Nanobody design against the serine-protein kinase RsbW from Cytophagales

Target sequence: MKYSIKVPCCKSKLKTIRSFVDDTLGQYIISDIDLNMLVLAVDEVCANLIVHADKENHLSEECIVLNILVRKNTIVFEVIDFKDHGFDFSNYQEPKLDDLIKSRRKGGLGLMLVRRIMDDVEFKTTNSLNVCRMVKKMPVVNA

Starting nanobody, numbered sequentially like the target: EVQLVESGGGLVQAGGSLRLSCVASGINSSLNSAAWYRQPPGNERDWVATILDDIPSYADSVKGRFTVSRDNAKNTLYLQMNSLEPEDTATYYCWDNSRRIWGQGTLVTVSS

This is the structural model for those sequences.
Amino acid sequence: MKYSIKVPCCKSKLKTIRSFVDDTLGQYIISDIDLNMLVLAVDEVCANLIVHADKENHLSEECIVLNILVRKNTIVFEVIDFKDHGFDFSNYQEPKLDDLIKSRRKGGLGLMLVRRIMDDVEFKTTNSLNVCRMVKKMPVVNA
Amino acid sequence: EVQLVESGGGLVQAGGSLRLSCVASGINSSLNSAAWYRQPPGNERDWVATILDDIPSYADSVKGRFTVSRDNAKNTLYLQMNSLEPEDTATYYCWDNSRRIWGQGTLVTVSS
């Protein structure tokens, strides 16, 4: 089953995105720990996108689309930044342990955490879209 | 306890319109996060639309034809269905996301 929400690209909508993941997946038999980790991963990707758009003063011009695809043994999250030209996730690199200790950059642990939560993370940039696709392999049973 | 009651279903010809209502009753019956689902005859329940923090979202199959809305004063969720197709034939259910409860459903039949 596919669920989708489109929100303006702004920090006040991070709560709406978190609620959409939680409420959508709460109808399935998923542990609170797993659900909270999935919410955290989606929140981190969306937060990084919003922070980048804010620094570029593009917040009013962008929308975030979140797709949740629920299958028998997988959950797929697609975070789509709709803009003519925007933030490019393909430049993200996981920090090394030494870099983490010495680094004071905000959000530096977040996308590394996403890669630890998810079984697969793919970033893709097209002409007018940035897409982050996250796959979690887990049993999904209706409650 | 909160209960959800759907109404407005019926028989309609293809190309026609219907408006579904879902009334929440009981103590603390507000519908901040609520959704419409549908179950076609002999099939699984499909997501139709959600309204969350006054932001509507839609399944691809109904986008542009269906409109979800909410009246907080009446604790009522609406689904305006336009340009109905035979494939829209289903029992339509109201879902309260925060309380994880279903309504009883209302049958919509679209004839060609």

All structures and binding outcomes here come from computation, not measurement.

1. Would the binder swaps p.Ile55Leu and p.Ser57Thr be a step backward? Result: Yes, predicted binding worsens sharply. In the starting binder's CDR2 loop, Ile55 nestles against target Ile5, Val7, Lys13 and Thr16, while Ser57 touches target Ile5 and hydrogen-bonds to the Ser4 backbone. The variant has no reliable pose. Both swaps alter branching, suggesting that shape matters beside this target strand.

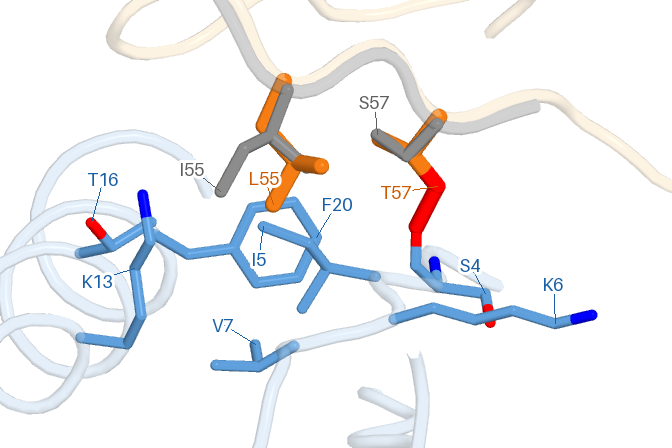
Swaps p.Ile55Leu and p.Ser57Thr (old side chains gray, new orange) with target Ser4, Ile5, Val7, Lys13 and Thr16 (blue). The close-ups each come from a single predicted structure, whose polar contacts are dashed; some don't hold up in repeat predictions, and the text doesn't count them.

2. How would p.Leu52Ile and p.Arg100Tyr affect complex formation? Result: It is predicted to be strongly disfavoured. Binder Leu52 in CDR2 rests on target helix residues Thr16, Ser19 and Phe20. Arg100 in CDR3 lies against target Gly26 and hydrogen-bonds to its backbone. No convincing complex remains, perhaps because a rigid, neutral ring replaces arginine poorly.

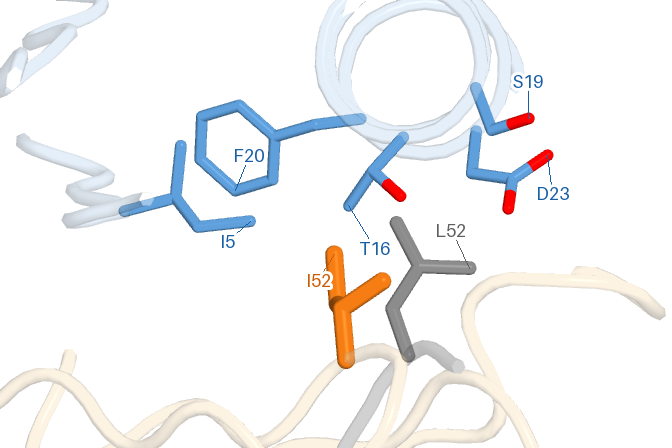
Swap p.Leu52Ile with target Thr16, Ser19 and Phe20.

3. Do p.Leu52Val and p.Ser98Lys make this a weaker binder? Result: No, a stronger one by prediction, and it becomes the running best. The shorter Val52 keeps target Thr16 and Ser19 but releases Phe20, which binder Trp47 now reaches. Position 98 in CDR3 has no lasting target contact before or after. Binder Tyr37 and Trp95 gain packing with target Gln27 and Gly26, respectively, while binder Ser57, Asp60 and Arg100 lose their bonds to target Ser4, Lys2 and Gly26. The interface may settle differently, but neither swap alone can take the credit.

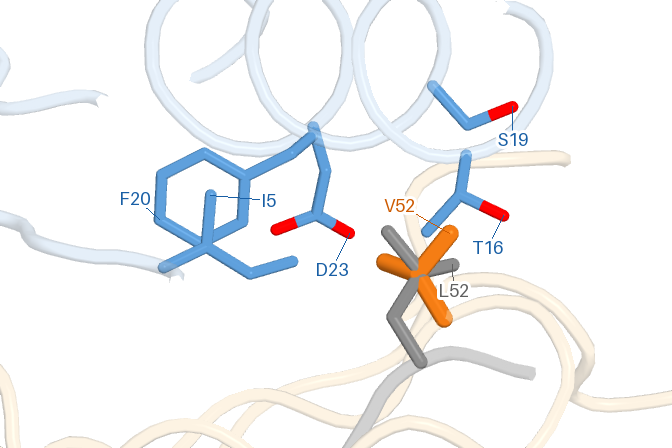
Swap p.Leu52Val with target Thr16, Ser19 and Phe20.

4. Does binding rise after p.Val52Arg and p.Arg100His? Result: No, it is predicted to fall steeply. In the running best, Val52 sits against the target helix and Arg100 forms a salt bridge with target Asp22. The variant finds no dependable placement. Arginine may be too bulky at 52, while the shorter, mostly neutral histidine is unlikely to sustain the bridge.

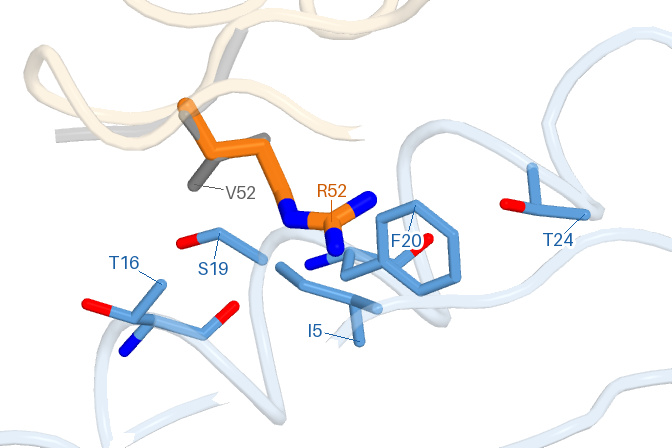
Swap p.Val52Arg, overlaid on the earlier pose, with target Thr16, Ser19 and Phe20.

5. Would p.Asn97Lys and p.Arg100His set the binder back? Result: Yes, modelled binding is far worse. Binder Asn97 in CDR3 hydrogen-bonds to target Asp22 and touches Asp23, so both swaps disturb partners of Asp22. Lysine looks suited to this acidic patch, yet the pose becomes uncertain. It may lack room, or simply fail to make up for losing Arg100.

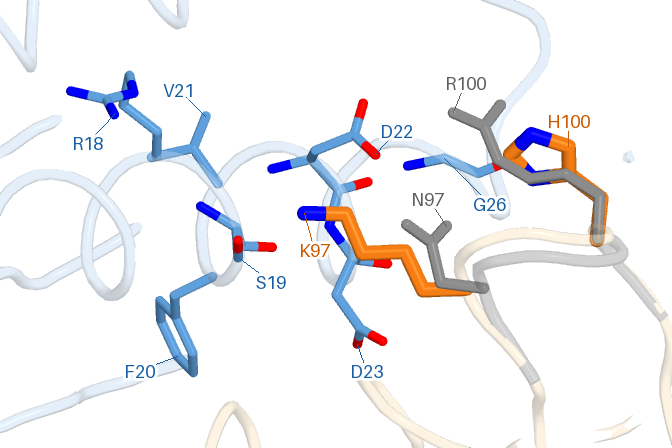
Swaps p.Asn97Lys and p.Arg100His, overlaid on the earlier pose, with target Asp22, Asp23 and Gly26.

6. What do you predict for complex formation after p.Asp53Ser and p.Arg100His? Result: The prediction strongly disfavours it, leaving no trustworthy pose. Binder Asp53 in CDR2 hydrogen-bonds to target Thr16, and serine is shorter and uncharged. His100 recurs in these setbacks, which casts suspicion on it without isolating it.

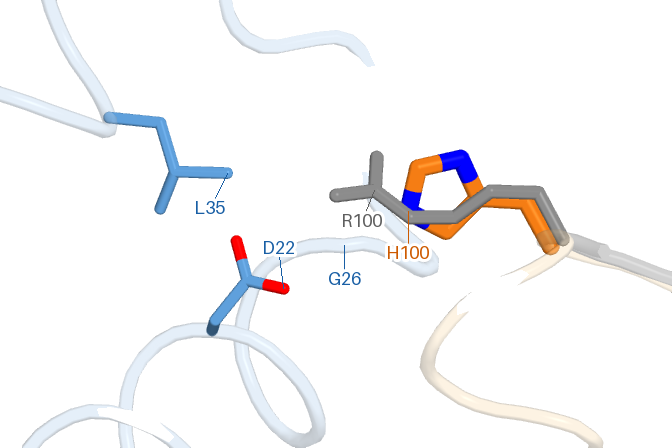
Swap p.Arg100His, overlaid on the earlier pose, with target Asp22, Gly26 and Leu35.

7. Do p.Ala34Met and p.Ile55Met weaken the binder? Result: Yes, it is expected to be much weaker. Binder Ala34 in CDR1 only grazes target Asp23, while Ile55 lies against target Ile5 and Thr16. The variant cannot be placed reliably. Like leucine, methionine keeps position 55 hydrophobic but changes its shape, so hydrophobicity alone may not suffice.

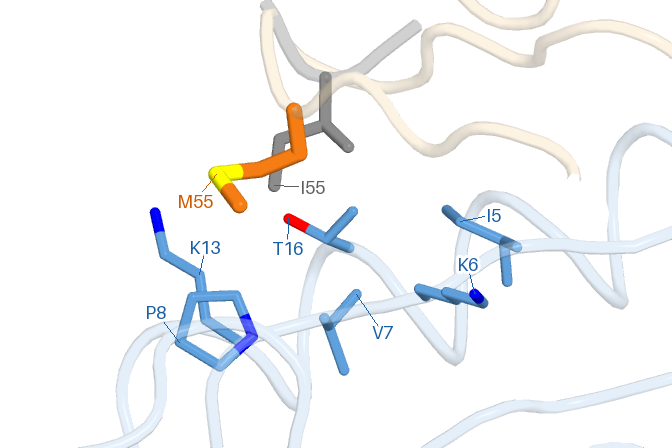
Swap p.Ile55Met with target Ile5, Val7, Lys13 and Thr16.

8. Can you tell whether binding rises after p.Asp53Tyr and p.Ser57Phe? Result: No rise is predicted; it falls a long way. Aromatic rings replace binder Asp53, the partner of target Thr16, and Ser57, which touches target Ile5. No clear pose emerges, possibly because the rings crowd CDR2 away from the target.

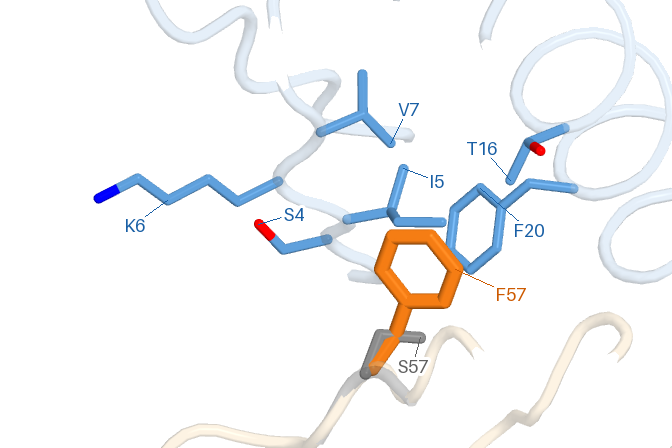
Swap p.Ser57Phe, overlaid on the earlier pose, with target Ser4, Ile5 and Phe20.

9. Would p.Ser57Asn and p.Arg100Lys be a step backward? Result: Yes, a large one in predicted binding, with no settled complex. Asparagine adds bulk beside target Ile5. Lysine keeps the positive charge facing target Asp22, but lacks the flat guanidinium group that may help arginine lie against Gly26.

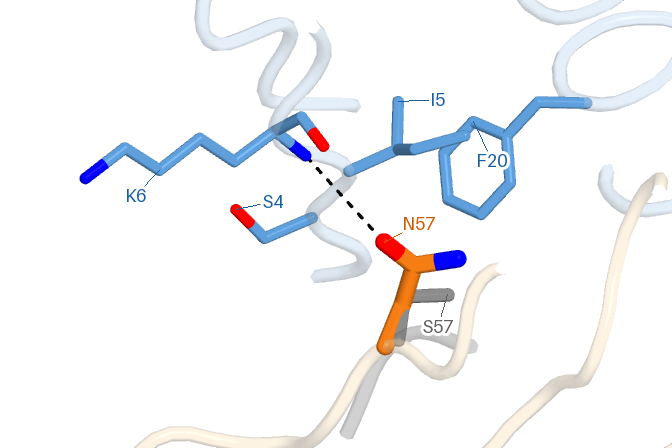
Swap p.Ser57Asn with target Ser4, Ile5 and Phe20.

10. How does complex formation respond to p.Ser33Asp and p.Arg100Lys? Result: It is computed to be heavily disfavoured, and the pose is unresolved. Binder Ser33 in CDR1 hydrogen-bonds to target Asp23, so aspartate would set one negative charge beside another. That likely repulsion could add to any cost of exchanging Arg100.

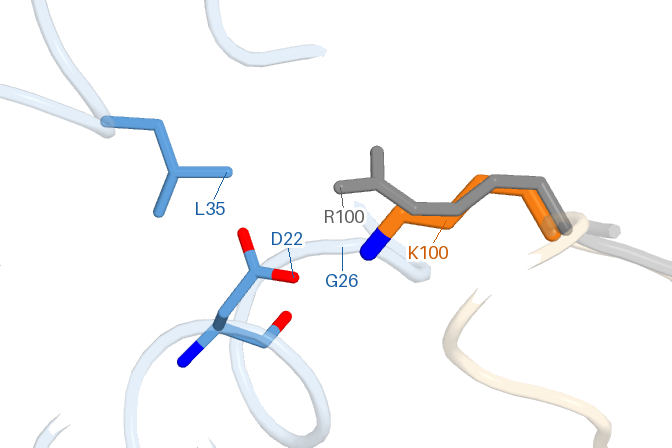
Swap p.Arg100Lys, overlaid on the earlier pose, with target Asp22, Gly26 and Leu35.

11. Do p.Asp53Ser and p.Ser57Asn give a weaker binder? Result: Yes, far weaker in the prediction. The swaps disturb the CDR2 contacts with target Thr16 and Ile5, and no credible pose survives. Each previously accompanied a swap of Arg100. Here that arginine stays, so at least one of these CDR2 changes appears harmful without it being lost.

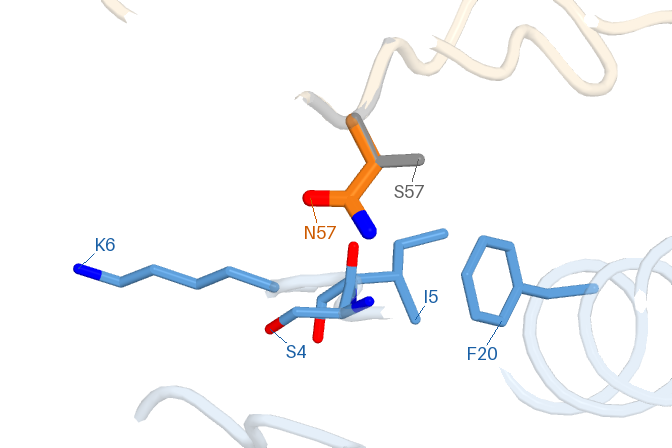
Swap p.Ser57Asn, overlaid on the earlier pose, with target Ser4, Ile5 and Phe20.

12. Does binding rise with p.Ile55Arg and p.Asn97His? Result: No, computed binding drops sharply and the placement becomes doubtful. Arginine brings charge to a position that leans on the target's hydrophobic Ile5. Histidine puts a ring where binder Asn97 meets target Asp22 and Asp23. Either could spoil the fit.

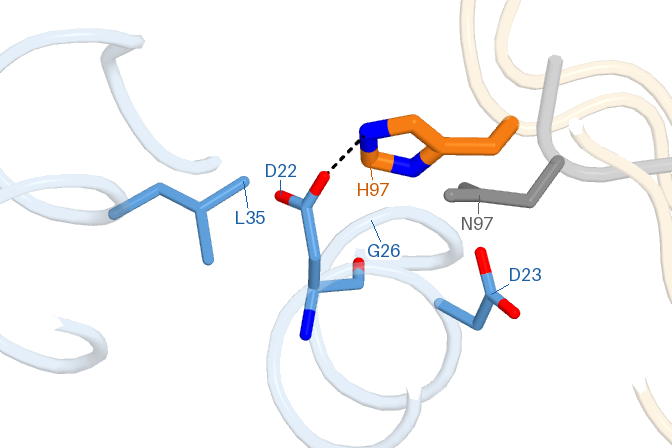
Swap p.Asn97His with target Asp22, Asp23 and Gly26.

13. Would p.Asp53Glu and p.Asn97Gly be a step backward? Result: No, a predicted step forward, and this becomes the running best. The longer Glu53 trades the hydrogen bond to target Thr16 for a salt bridge with target Lys15. Gly97 gives up the bond to target Asp22 and just brushes Asp23. Binder Val52 shifts from target Ser19 to Phe20, and Ser57 regains its bond to the target Ser4 backbone. The new charge pair, extra room in CDR3, or both may account for the gain.

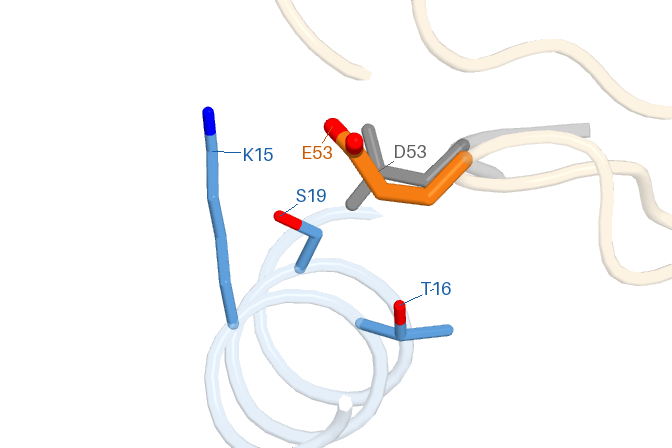
Swap p.Asp53Glu with target Lys15, Thr16 and Ser19.

14. What do you expect of complex formation after p.Ala34Ile and p.Val52Ile? Result: It is predicted to be essentially unaffected, so the running best stays. Position 34 makes no persistent target contact either way. Ile52 adds target Ser19 to Thr16 and Phe20, binder Ile55 reaches target Val7 and Lys13, and binder Asp60 bridges to target Lys2 again. These extra contacts bring no clear gain. Tolerance of Ile52 here points toward Tyr100 as the trouble in step 2, although the backgrounds differ.

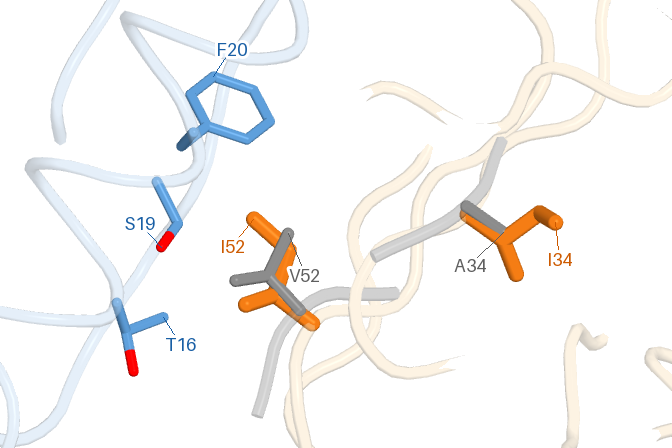
Swaps p.Val52Ile and p.Ala34Ile with target Thr16, Ser19 and Phe20.

15. Do p.Ser33Asn and p.Ile55Gln make the binder weaker? Result: Yes, much weaker as modelled, with no secure pose. Binder Ser33 now only skims target Asp23, and asparagine enlarges it. Glutamine replaces the branched hydrocarbon of Ile55 with a polar chain, which probably suits target Ile5 poorly.

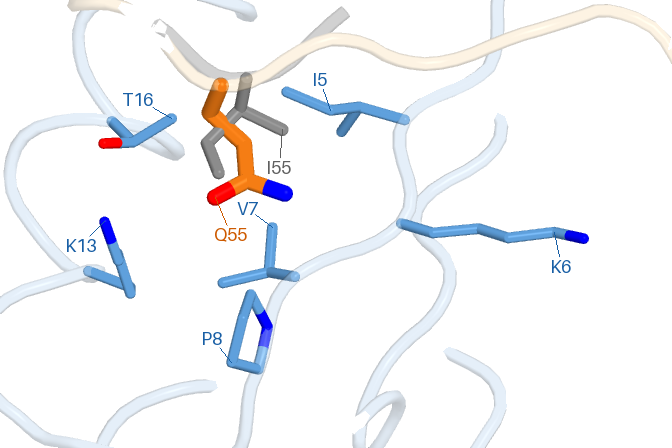
Swap p.Ile55Gln with target Ile5, Val7, Lys13 and Thr16.

16. Does binding rise after p.Glu53Asp and p.Ser57Gly? Result: No, it stays about flat in the prediction, and the running best is kept. Asp53 returns from target Lys15 to Thr16. Gly57 loses the backbone hydrogen bond and only lightly meets target Ser4 and Ile5, while binder Trp47 and Asp60 pick up target Lys2. Neither the Lys15 bridge nor the serine hydroxyl seems essential, and smallness may be what matters at 57.

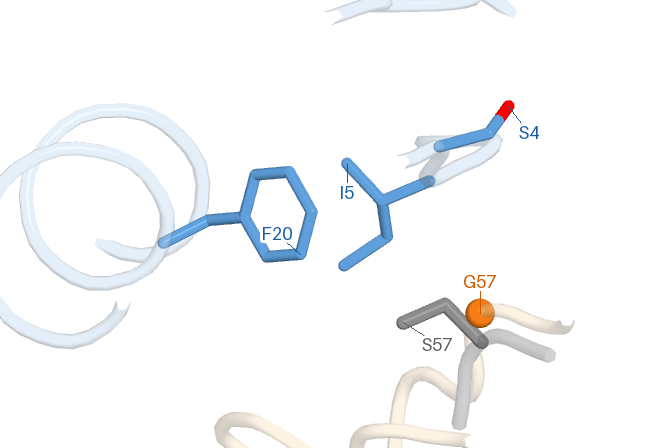
Swap p.Ser57Gly with target Ser4, Ile5 and Phe20.

17. Would p.Ser57Asp and p.Arg100Tyr move the binder backward? Result: Yes, expected binding worsens greatly, and no firm pose is found. Aspartate puts a larger, charged group against the target strand at Ser4 and Ile5. Tyrosine cannot form the salt bridge that binder Arg100 makes with target Asp22. Both are plausible causes.

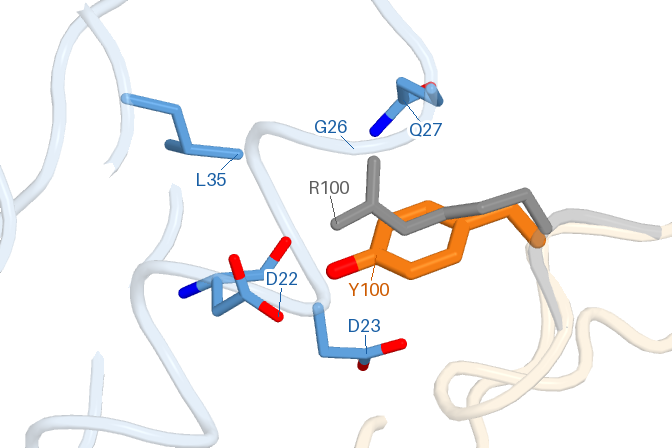
Swap p.Arg100Tyr, overlaid on the earlier pose, with target Asp22, Gly26 and Gln27.

18. What would p.Val52His and p.Trp95Gln do to complex formation? Result: It is predicted to be strongly disfavoured. His52 leaves target Thr16 and lies against Ser19, Phe20 and Asp23. Binder Trp95 in CDR3 covers target Gly26 and Gln27 and hydrogen-bonds to the Asp23 backbone, whereas Gln95 merely grazes Gln27. Binder Ile55 and Asp60 gain target Lys13 and Lys2, respectively, without rescuing the design. Losing the broad indole ring is a likely cost, though His52 may contribute.

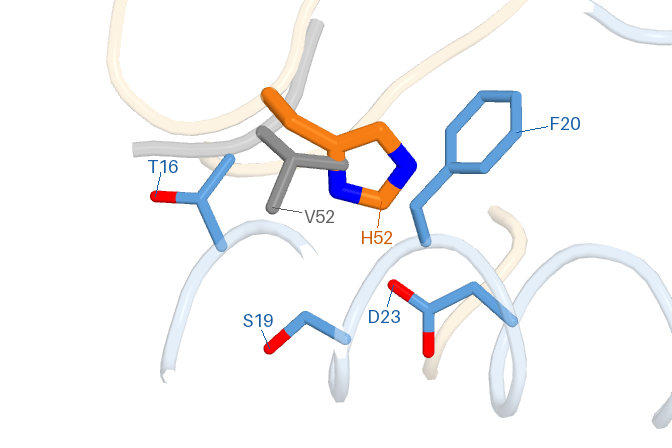
Swap p.Val52His with target Thr16, Ser19, Phe20 and Asp23.

The best design overall comes from step 13 and carries p.Leu52Val, p.Asp53Glu, p.Asn97Gly and p.Ser98Lys. Its interface is confidently modelled, and its predicted binding is far better than that of the start.

Final sequence: EVQLVESGGGLVQAGGSLRLSCVASGINSSLNSAAWYRQPPGNERDWVATIVEDIPSYADSVKGRFTVSRDNAKNTLYLQMNSLEPEDTATYYCWDGKRRIWGQGTLVTVSS

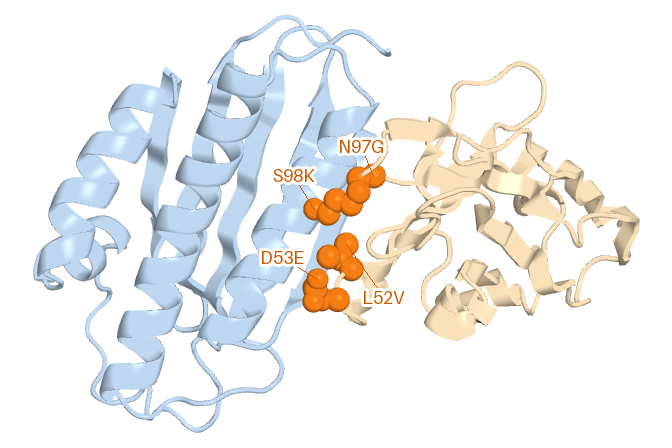
The final complex, with the target pale blue, the binder pale orange and the changed side chains as orange spheres.

The predictions favour a binder that spans the target's first strand and neighbouring helix. In CDR2, they favour valine or isoleucine at 52 against target Thr16 and Phe20, an acid at 53 for Lys15 or Thr16, isoleucine at 55 against Ile5, and serine or glycine at 57 beside the strand. In CDR3, they favour Trp95 over target Gly26 and Gln27, glycine at 97, and Arg100 paired with target Asp22. The binder's framework, never varied here, completes the interface: Trp47 covers target Met1, Tyr3, Ser4 and Phe20, Thr50 also meets Phe20, and Tyr37, Arg45 and Trp102 gather around target Gln27.

The predictions argue against arginine or histidine at binder position 52, anything larger than serine at 33 or 57, serine or tyrosine at 53, lysine or histidine at 97, and replacing Ile55, Trp95 or Arg100. Because every swap comes with a partner, these preferences are inferred from patterns across steps.